The starting design is a nanobody set against a largely helical, acidic face of its target, a Plasmodium RESA N-terminal domain-containing protein from Thermoprotei. Every structure and binding outcome here is a computed prediction, with no laboratory measurement behind it.

Target sequence: MSNTGDCLDHYIKAVDEGGSHVDSEPEKTLETLYKVFEEIIKILAYHHNVEDVMSRVEFFGEWSIEDLTNTINQLSEVYGEEIILLWDDILAFYTLNEKDPSKIKEMLDLFKIFLIKISSEICREK

Starting nanobody: QVQLVESGGGLVQPGGSLRLSCAASGFNPSIYSGGWYRQAPGKQRELVARFGRYGRTLYADSVKGRFTISGDNAKNTVYLQMNSLKPEDTAVYYCNARISQEGGSGRLELYWGQGTQVTVSS

Backbone model:
């Protein structure tokens, strides 16, 4: 019996709920997008055994932006360059506190497509 | 081997303009995204302007309306046009970019320039 609906479903739901508030509370939507992506990067690091980053995080007890970026760079060998471009853009939106709802919506839609693809790959029973 | 080289910095009076360039070298490089950062003495490096996927541009609030990021694909160069300069714009300006080149590792690498000084002073 497949559990693919539960694996990343709450992240996909969080992104959808963030999108429903983008016009009134774009900063909150952007924070949700960044926090979800951060968690996805960590999940993928463990799933793909990104050892150098995970060893550093185990020693210091926390993830830095540099750790997340290094993980994304390595994950691009699996997911292609789009994961790098998506992370770089989301990080820039978050760093600059972008408030344009249409720009945030476009980014959110791209990220949701990526989330659905990842969910189909890592959450399906094998 | 890819290198990014900034140029165009210098000393300018308040209200003046400068145009920074960030040129990519290497074997047939392609710039996919990039940005300009600045660091004033005693401060953290901050993002100033960026272009990303699909050519969208982002700017720090402190430079909106005054700075414009642009590119020339034929020259593999990213520009920062800085108008109405203020003393608080004084900093070392760095570019970075995601670049691929023929014969590379197969992933986009992030490269940084070494920086160019901008000083806005009467």
């Amino acid at each position: 019996m497949s559990n693919t609906g539960d694996c990343l479903d709450h992240y996909i739901k969080a992104v959808d709920e963030g999108g429903s508030h983008v016009d009134s509370e774009p900063e909150k939507t952007l924070e949700t997008l960044y926090k979800v992506f951060e968690e996805i990067i960590k999940i993928l690091a463990y799933h793909h055994n990104v050892e150098d980053v995970m060893s550093r995080v185990e020693f210091f007890g926390e993830w830095s932006i540099e750790d997340l970026t290094n993980t994304i760079n390595q994950l691009s060998e699996v997911y292609g360059e789009e994961i790098i471009l998506l992370w770089d853009d989301i990080l820039a939106f978050y760093t600059l506190n972008e408030k344009d709802p249409s720009k945030i919506k476009e980014m959110l839609d791209l990220f949701k497509i990526f989330l659905i693809k990842i969910s189909s790959e890592i959450c399906r029973e094998k | 081997q890819v290198q990014l080289v900034e140029s165009g910095g210098g000393l300018v009076q308040p209200g003046g303009s400068l145009r920074l360039s960030c040129a990519a070298s290497g074997f047939n490089p392609s710039i996919y995204s990039g940005g300009w950062y600045r660091q004033a003495p005693g401060k953290q490096r901050e993002l100033v302007a960026r272009f990303g996927r699909y050519g969208r541009t982002l700017y720090a609030d402190s430079v909106k309306g005054r700075f414009t990021i642009s590119g020339d694909n034929a020259k593999n160069t990213v520009y920062l046009q800085m108008n109405s300069l203020k003393p608080e714009d004084t900093a070392v300006y760095y570019c970075n970019a995601r670049i691929s080149q023929e014969g590379g590792s197969g992933r986009l690498e992030l490269y940084w320039g070494q920086g160019t000084q901008v000083t806005v002073s009467s």

Numbering is sequential along each chain, not by an antibody scheme. Binder Tyr32 (CDR1) and Leu108 (CDR3) rest on target Glu81 and Leu85, while binder Leu47 (framework) and Leu58 (CDR2) cover target Ala92 and Leu96. Binder arginines 50, 53, 56, 98 and 107 form salt bridges with the target. Each step alters the incumbent, the best nanobody so far.

## Step 1: Position 58

What does p.Leu58Phe do in CDR2?

Prediction: It ranks worse, so leucine stays. Leucine covers target Ala92, Phe93, Leu96 and Glu98; phenylalanine keeps the first two but trades the others for Asp89. Binder Tyr54 and Thr57 also lose contacts, suggesting that the larger ring displaces the loop.

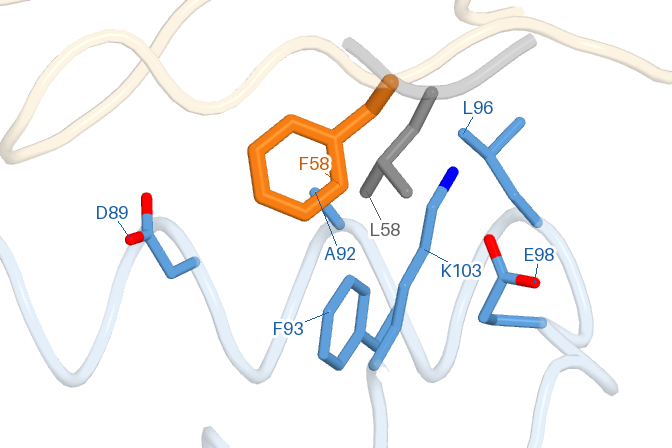
The p.Leu58Phe site, with the old side chain gray, the new one orange, and target residues including Ala92, Phe93 and Leu96 blue. Only one of the repeated predictions is pictured each time, with dashes for its possible hydrogen bonds; a bond that most other predictions lack is treated as absent in the text.

## Step 2: Position 108

How does p.Leu108His fare in CDR3?

Prediction: It scores far below the incumbent and is dropped. Leucine lies against target Glu81 and Leu85, whereas the variant cannot be placed reliably. A polar ring may be a poor replacement for that nonpolar packing.

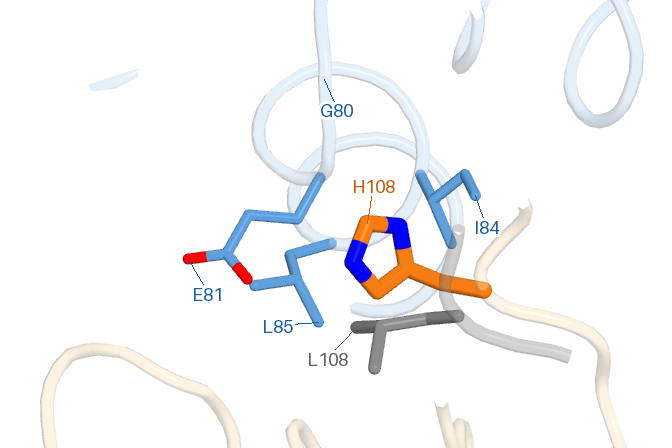
The p.Leu108His site with target Glu81, Ile84 and Leu85.

## Step 3: Position 53

What follows from p.Arg53Lys in CDR2?

Prediction: It is expected to be neutral and is not kept. Arginine's salt bridge to target Glu82 and backbone hydrogen bond to Asp89 give way to lysine packing on Leu85, and binder Leu58 leaves target Leu96. Those polar links appear replaceable.

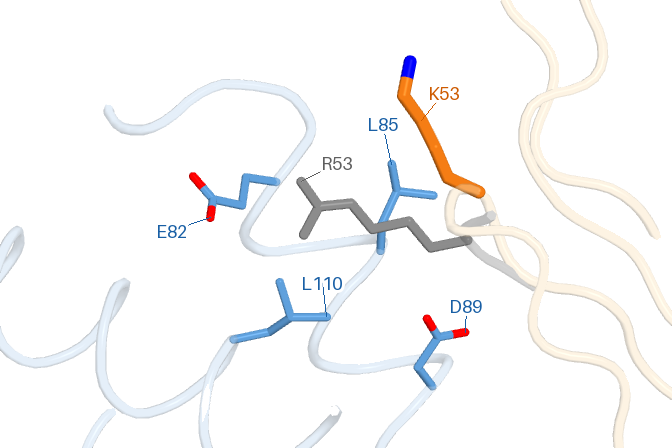
The p.Arg53Lys site with target Glu82, Leu85 and Asp89.

## Step 4: Positions 59 and 98

What happens when p.Tyr59Pro in CDR2 joins p.Arg98Tyr in CDR3?

Prediction: The pair ranks far worse and is discarded. In the incumbent, Arg98 engages target Asn73, Ile84 and Asp88, while Tyr59 only grazes target Leu96. The variant has no dependable pose. Proline could distort the backbone, or tyrosine could fit poorly, but their effects cannot be separated.

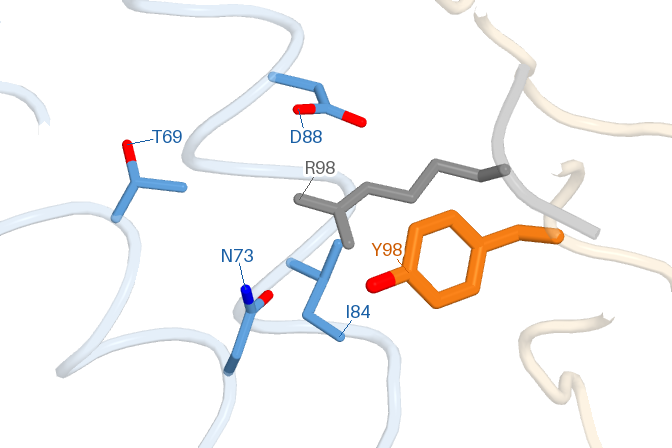
The p.Arg98Tyr site with target Asn73, Ile84 and Asp88.

## Step 5: Position 32

What comes of removing a CDR1 side chain with p.Tyr32Gly?

Prediction: Modelled affinity is about unchanged, and the incumbent stands. Tyrosine leans on target Glu81 and Leu85, while glycine scarcely reaches Leu85. Binder Arg53 also loses its bridge to target Glu82. The ring seems to contribute little in this pose.

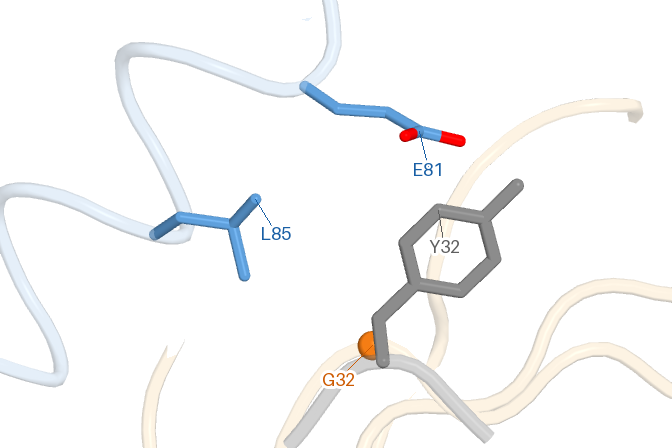
The p.Tyr32Gly site with target Glu81 and Leu85.

## Step 6: Positions 50 and 53

How does CDR2 respond to p.Arg50Ser with p.Arg53Ser?

Prediction: The pair is expected to help and becomes the incumbent. The arginines' salt bridges to target Asp89 and Glu82 disappear. Ser50 merely brushes target Ala92, while Ser53 meets target Leu85 and hydrogen-bonds to Asp89. Binder Leu47 and Arg56 gain packing on target Thr95 and Phe93, respectively. Smaller side chains may let the surfaces settle together, though neither substitution can be credited alone.

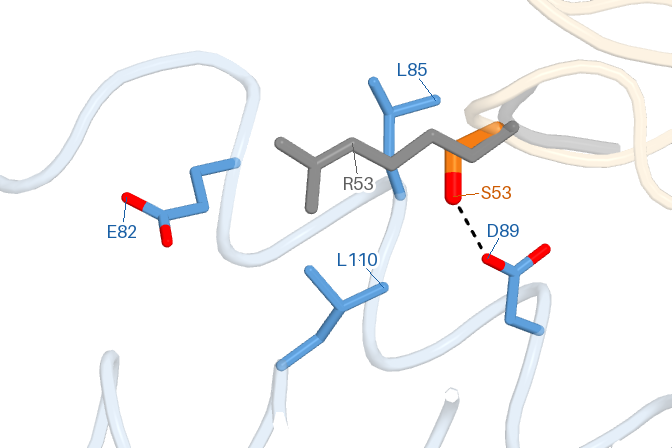
The p.Arg53Ser site with target Glu82, Leu85 and Asp89.

## Step 7: Position 58

What is the effect of p.Leu58Gln in CDR2?

Prediction: Computed affinity falls steeply, so leucine remains. Glutamine keeps target Phe93 and Glu98 but loses Ala92, and binder Leu47 parts from target Ala92 and Thr95. New contacts elsewhere, including a bridge from binder Asp61 to target Lys99, do not compensate. An amide probably suits this hydrophobic patch poorly.

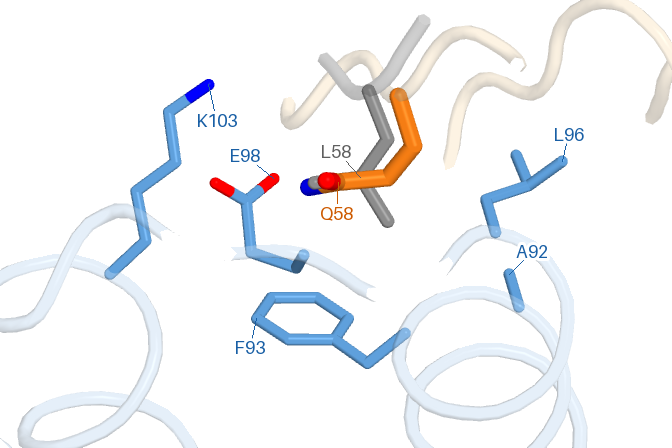
The p.Leu58Gln site with target Ala92, Phe93 and Glu98.

## Step 8: Position 59

Where does p.Tyr59Lys in CDR2 rank?

Prediction: It scores below the incumbent and is set aside. Both side chains only skim target Leu96, so the contacts do not explain the result.

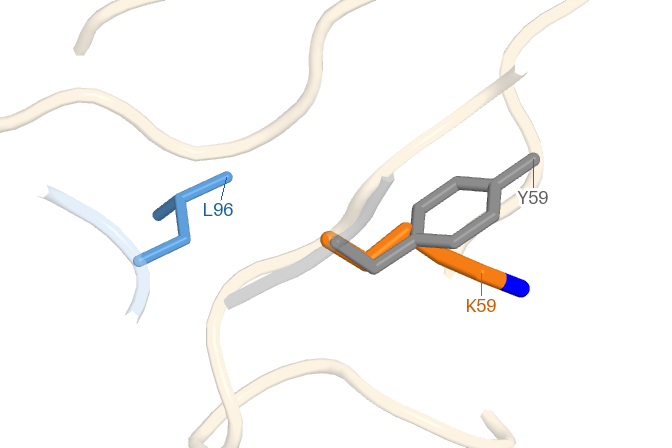
The p.Tyr59Lys site with target Leu96.

## Step 9: Position 107

What does p.Arg107Ser do in CDR3?

Prediction: It ranks level with the incumbent, which is retained. Arginine pairs with target Glu77, whereas serine makes no lasting contact. Binder Asp61 gains a salt bridge to target Lys99, so the lost bridge may be either minor or offset.

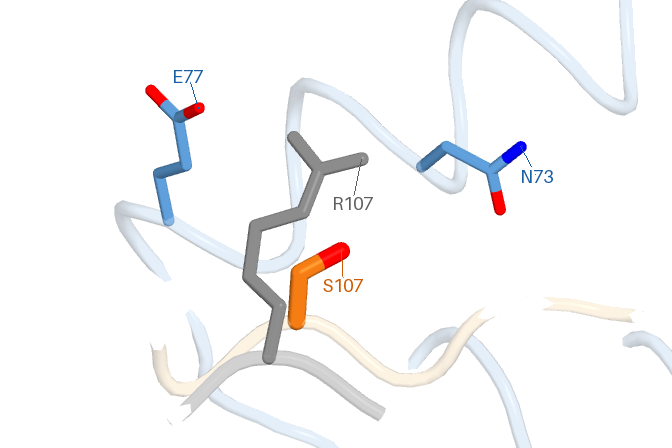
The p.Arg107Ser site with target Asn73 and Glu77.

## Step 10: Position 108

How does CDR3 take p.Leu108Glu?

Prediction: It is expected to hurt badly and is rejected. Where leucine covers target Glu81 and Leu85, glutamate brings its negative charge up against Glu81. Binder Tyr32 moves from target Leu85 to Glu81, and binder Ser33 gains a hydrogen bond to target Asp88. Repulsion and lost hydrophobic packing likely dominate, in keeping with histidine's poor result here.

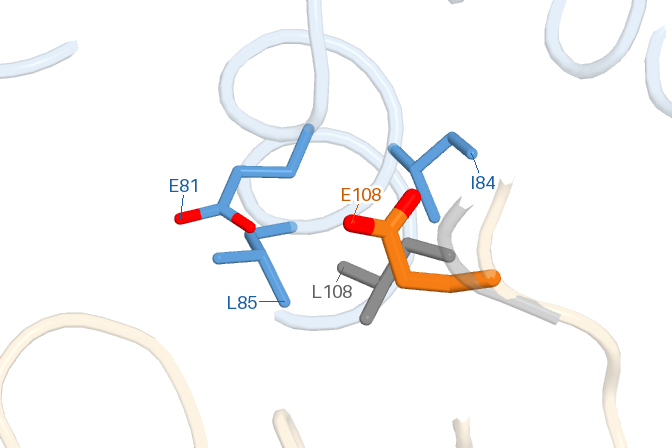
The p.Leu108Glu site with target Glu81, Ile84 and Leu85.

## Step 11: Position 98

What follows from p.Arg98Phe in CDR3?

Prediction: It scores above the incumbent and replaces it. Phenylalanine gives up arginine's hydrogen bond to target Asn73 and salt bridge to Asp88, and lies against Asn73 and Ile84. The pose shifts: binder Ser33 hydrogen-bonds to target Asp88 and framework Arg45 pairs with target Glu66, while binder Leu47, Ser53 and Tyr54 shed contacts.

A flat hydrophobic ring may suit this spot when serine can satisfy the aspartate. The earlier tyrosine differs by a hydroxyl and comes with a proline, so it is no clean comparison.

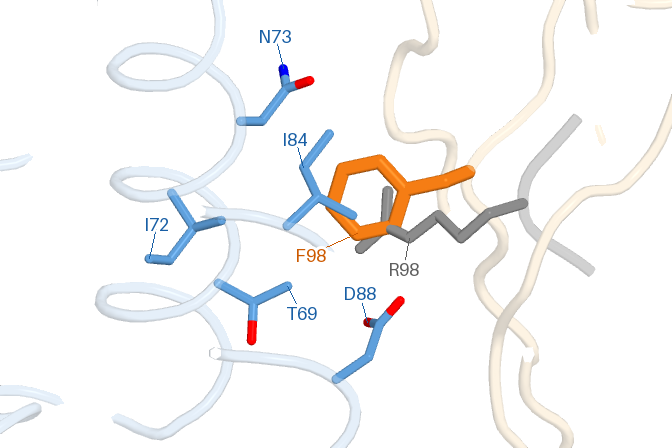
The p.Arg98Phe site with target Asn73, Ile84 and Asp88.

## Step 12: Position 52

What comes of adding a CDR2 side chain with p.Gly52Leu?

Prediction: Modelled affinity rises, and the substitution is carried forward. Glycine has no persistent contact, but leucine reaches target Asp88, plausibly filling a gap. Binder Tyr32 gains packing and a hydrogen bond with target Glu81, and binder Leu47 meets target Leu91. Binder Arg56 and Leu58 let go of target Asp89 and Glu98, respectively.

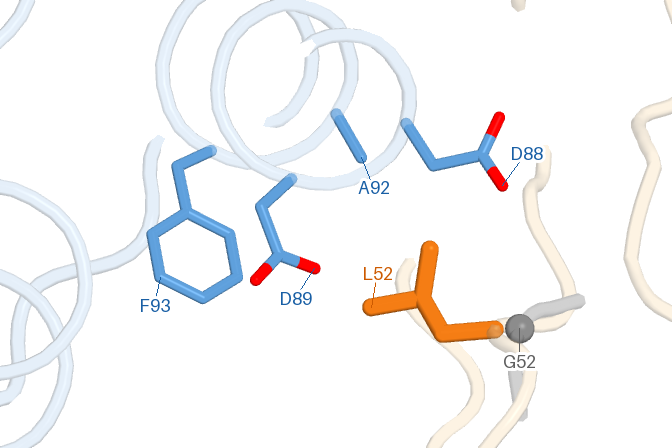
The p.Gly52Leu site with target Asp88, Asp89 and Ala92.

## Step 13: Position 33

How does p.Ser33Phe fare in CDR1?

Prediction: It is expected to be strongly deleterious, and serine stays. Serine hydrogen-bonds to target Asp88, while the variant yields no trustworthy pose. Phenylalanine lacks the hydroxyl and may be too bulky for the space.

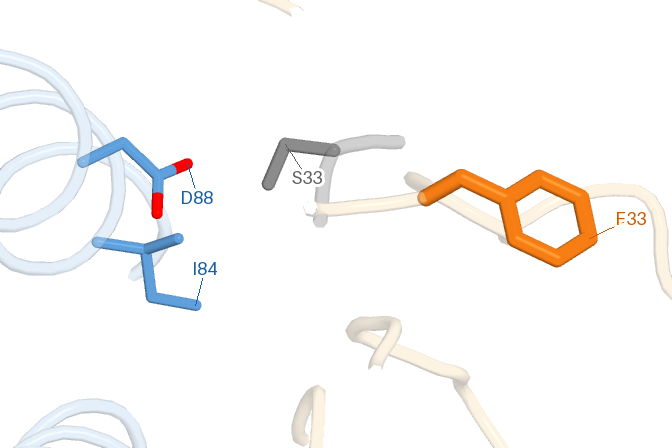
The p.Ser33Phe variant laid onto the earlier design's pose, with target Ile84 and Asp88.

## Step 14: Positions 32 and 52

What happens with p.Tyr32Trp in CDR1 plus p.Leu52Ser in CDR2?

Prediction: Together they rank far worse and are dropped. Tyrosine hydrogen-bonds to target Glu81 and rests on it and Ile84, but tryptophan hardly reaches Glu81. Serine loses leucine's contact with target Asp88. Binder Tyr37, Arg45 and Arg107 also lose packing, suggesting a wider loosening that either substitution could cause.

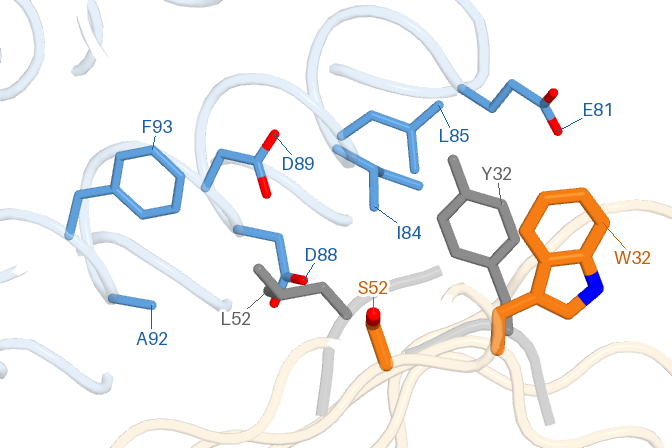
The p.Tyr32Trp and p.Leu52Ser sites with target Glu81, Ile84 and Asp88.

## Step 15: Positions 33 and 107

What is the effect of p.Ser33Val in CDR1 with p.Arg107Lys in CDR3?

Prediction: Computed affinity falls sharply, and neither is kept. The incumbent's Ser33 bonds to target Asp88 and its Arg107 lies against target Glu77; the variant's placement is uncertain. Valine is the likelier cause, since position 107 tolerates serine in an earlier design, but this step does not isolate it.

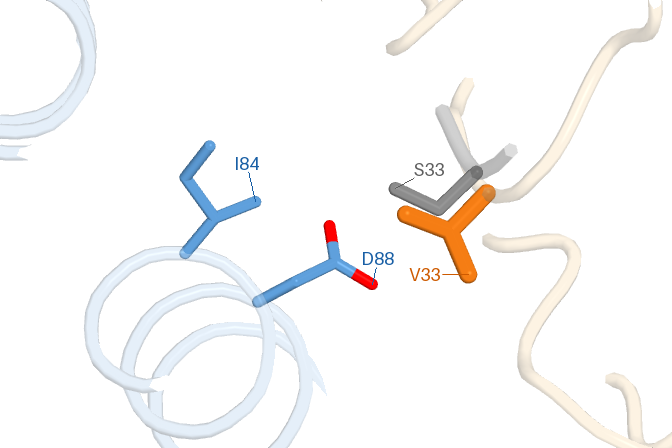
The p.Ser33Val site with target Ile84 and Asp88.

## Step 16: Position 98

Where does p.Phe98Ile in CDR3 rank?

Prediction: It scores far below the incumbent, so phenylalanine remains. Isoleucine keeps target Ile84 but exchanges Asn73 for Asp88. The nanobody shifts, and its Tyr32 loses target Glu81 and Ile84. Hydrophobicity alone seems insufficient; reaching Asn73, as phenylalanine and arginine both do, may matter.

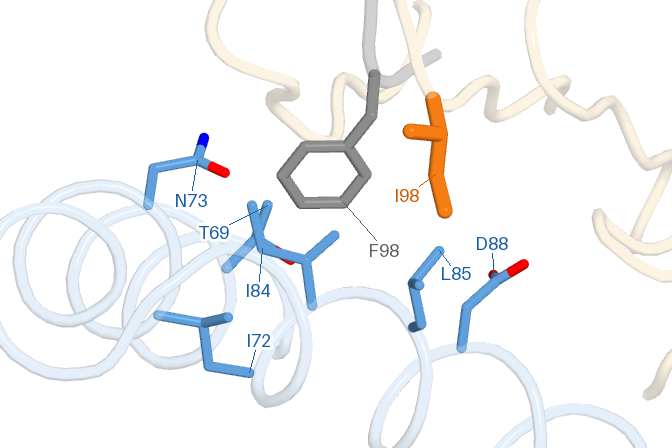
The p.Phe98Ile site with target Asn73, Ile84 and Asp88.

## Step 17: Position 98

What does p.Phe98Glu do in CDR3?

Prediction: It is expected to hurt greatly and is not adopted. The ring's packing on target Asn73 and Ile84 gives way to a carboxylate beside target Asp88, where like charges probably repel. Again the pose moves, and binder Tyr32 loses target Glu81 and Ile84.

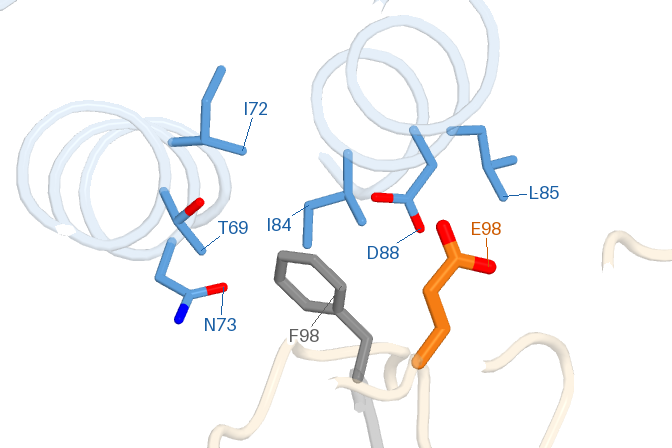
The p.Phe98Glu site with target Asn73, Ile84 and Asp88.

## The resulting design

The best design carries p.Arg50Ser, p.Gly52Leu, p.Arg53Ser and p.Arg98Phe. It ranks far better than the start, and its interface is predicted with confidence.

Final nanobody: QVQLVESGGGLVQPGGSLRLSCAASGFNPSIYSGGWYRQAPGKQRELVASFLSYGRTLYADSVKGRFTISGDNAKNTVYLQMNSLKPEDTAVYYCNAFISQEGGSGRLELYWGQGTQVTVSS

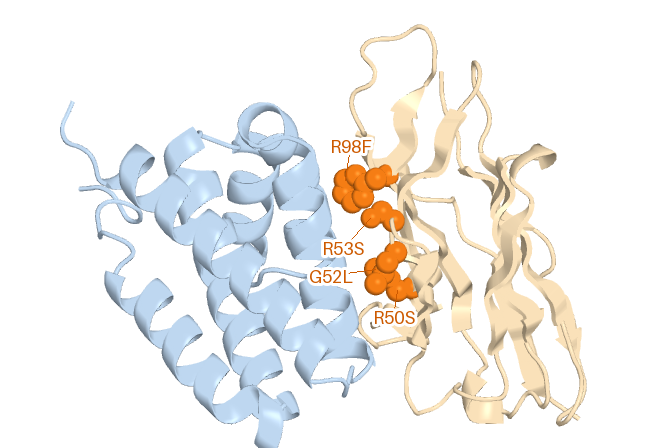
The whole final complex, with the target pale blue, the binder pale orange and side chains that differ from the start as orange spheres.

## What does this target want from a binder?

The predictions favor well-fitted packing around target Glu81, Ile84 and Asp88. On the binder, that means phenylalanine at 98, leucines at 52 and 108, and a small hydrogen-bonding serine at 33. Binder Leu58 covers a second patch, target Ala92, Phe93 and Leu96, where it outranks both a larger ring and a polar amide. Binder Tyr32 joins the final interface although it is dispensable at the start, and Tyr59 is preferred to lysine for unclear reasons. Binder Arg45, Leu47, Leu110 and Trp112 add contacts that no substitution tests.

Although the target face is acidic, the predictions do not reward every salt bridge: serines at binder 50 and 53 together outrank arginines. They disfavor acidic side chains at binder 98 or 108, histidine at 108, isoleucine at 98 and hydrophobic bulk at 33.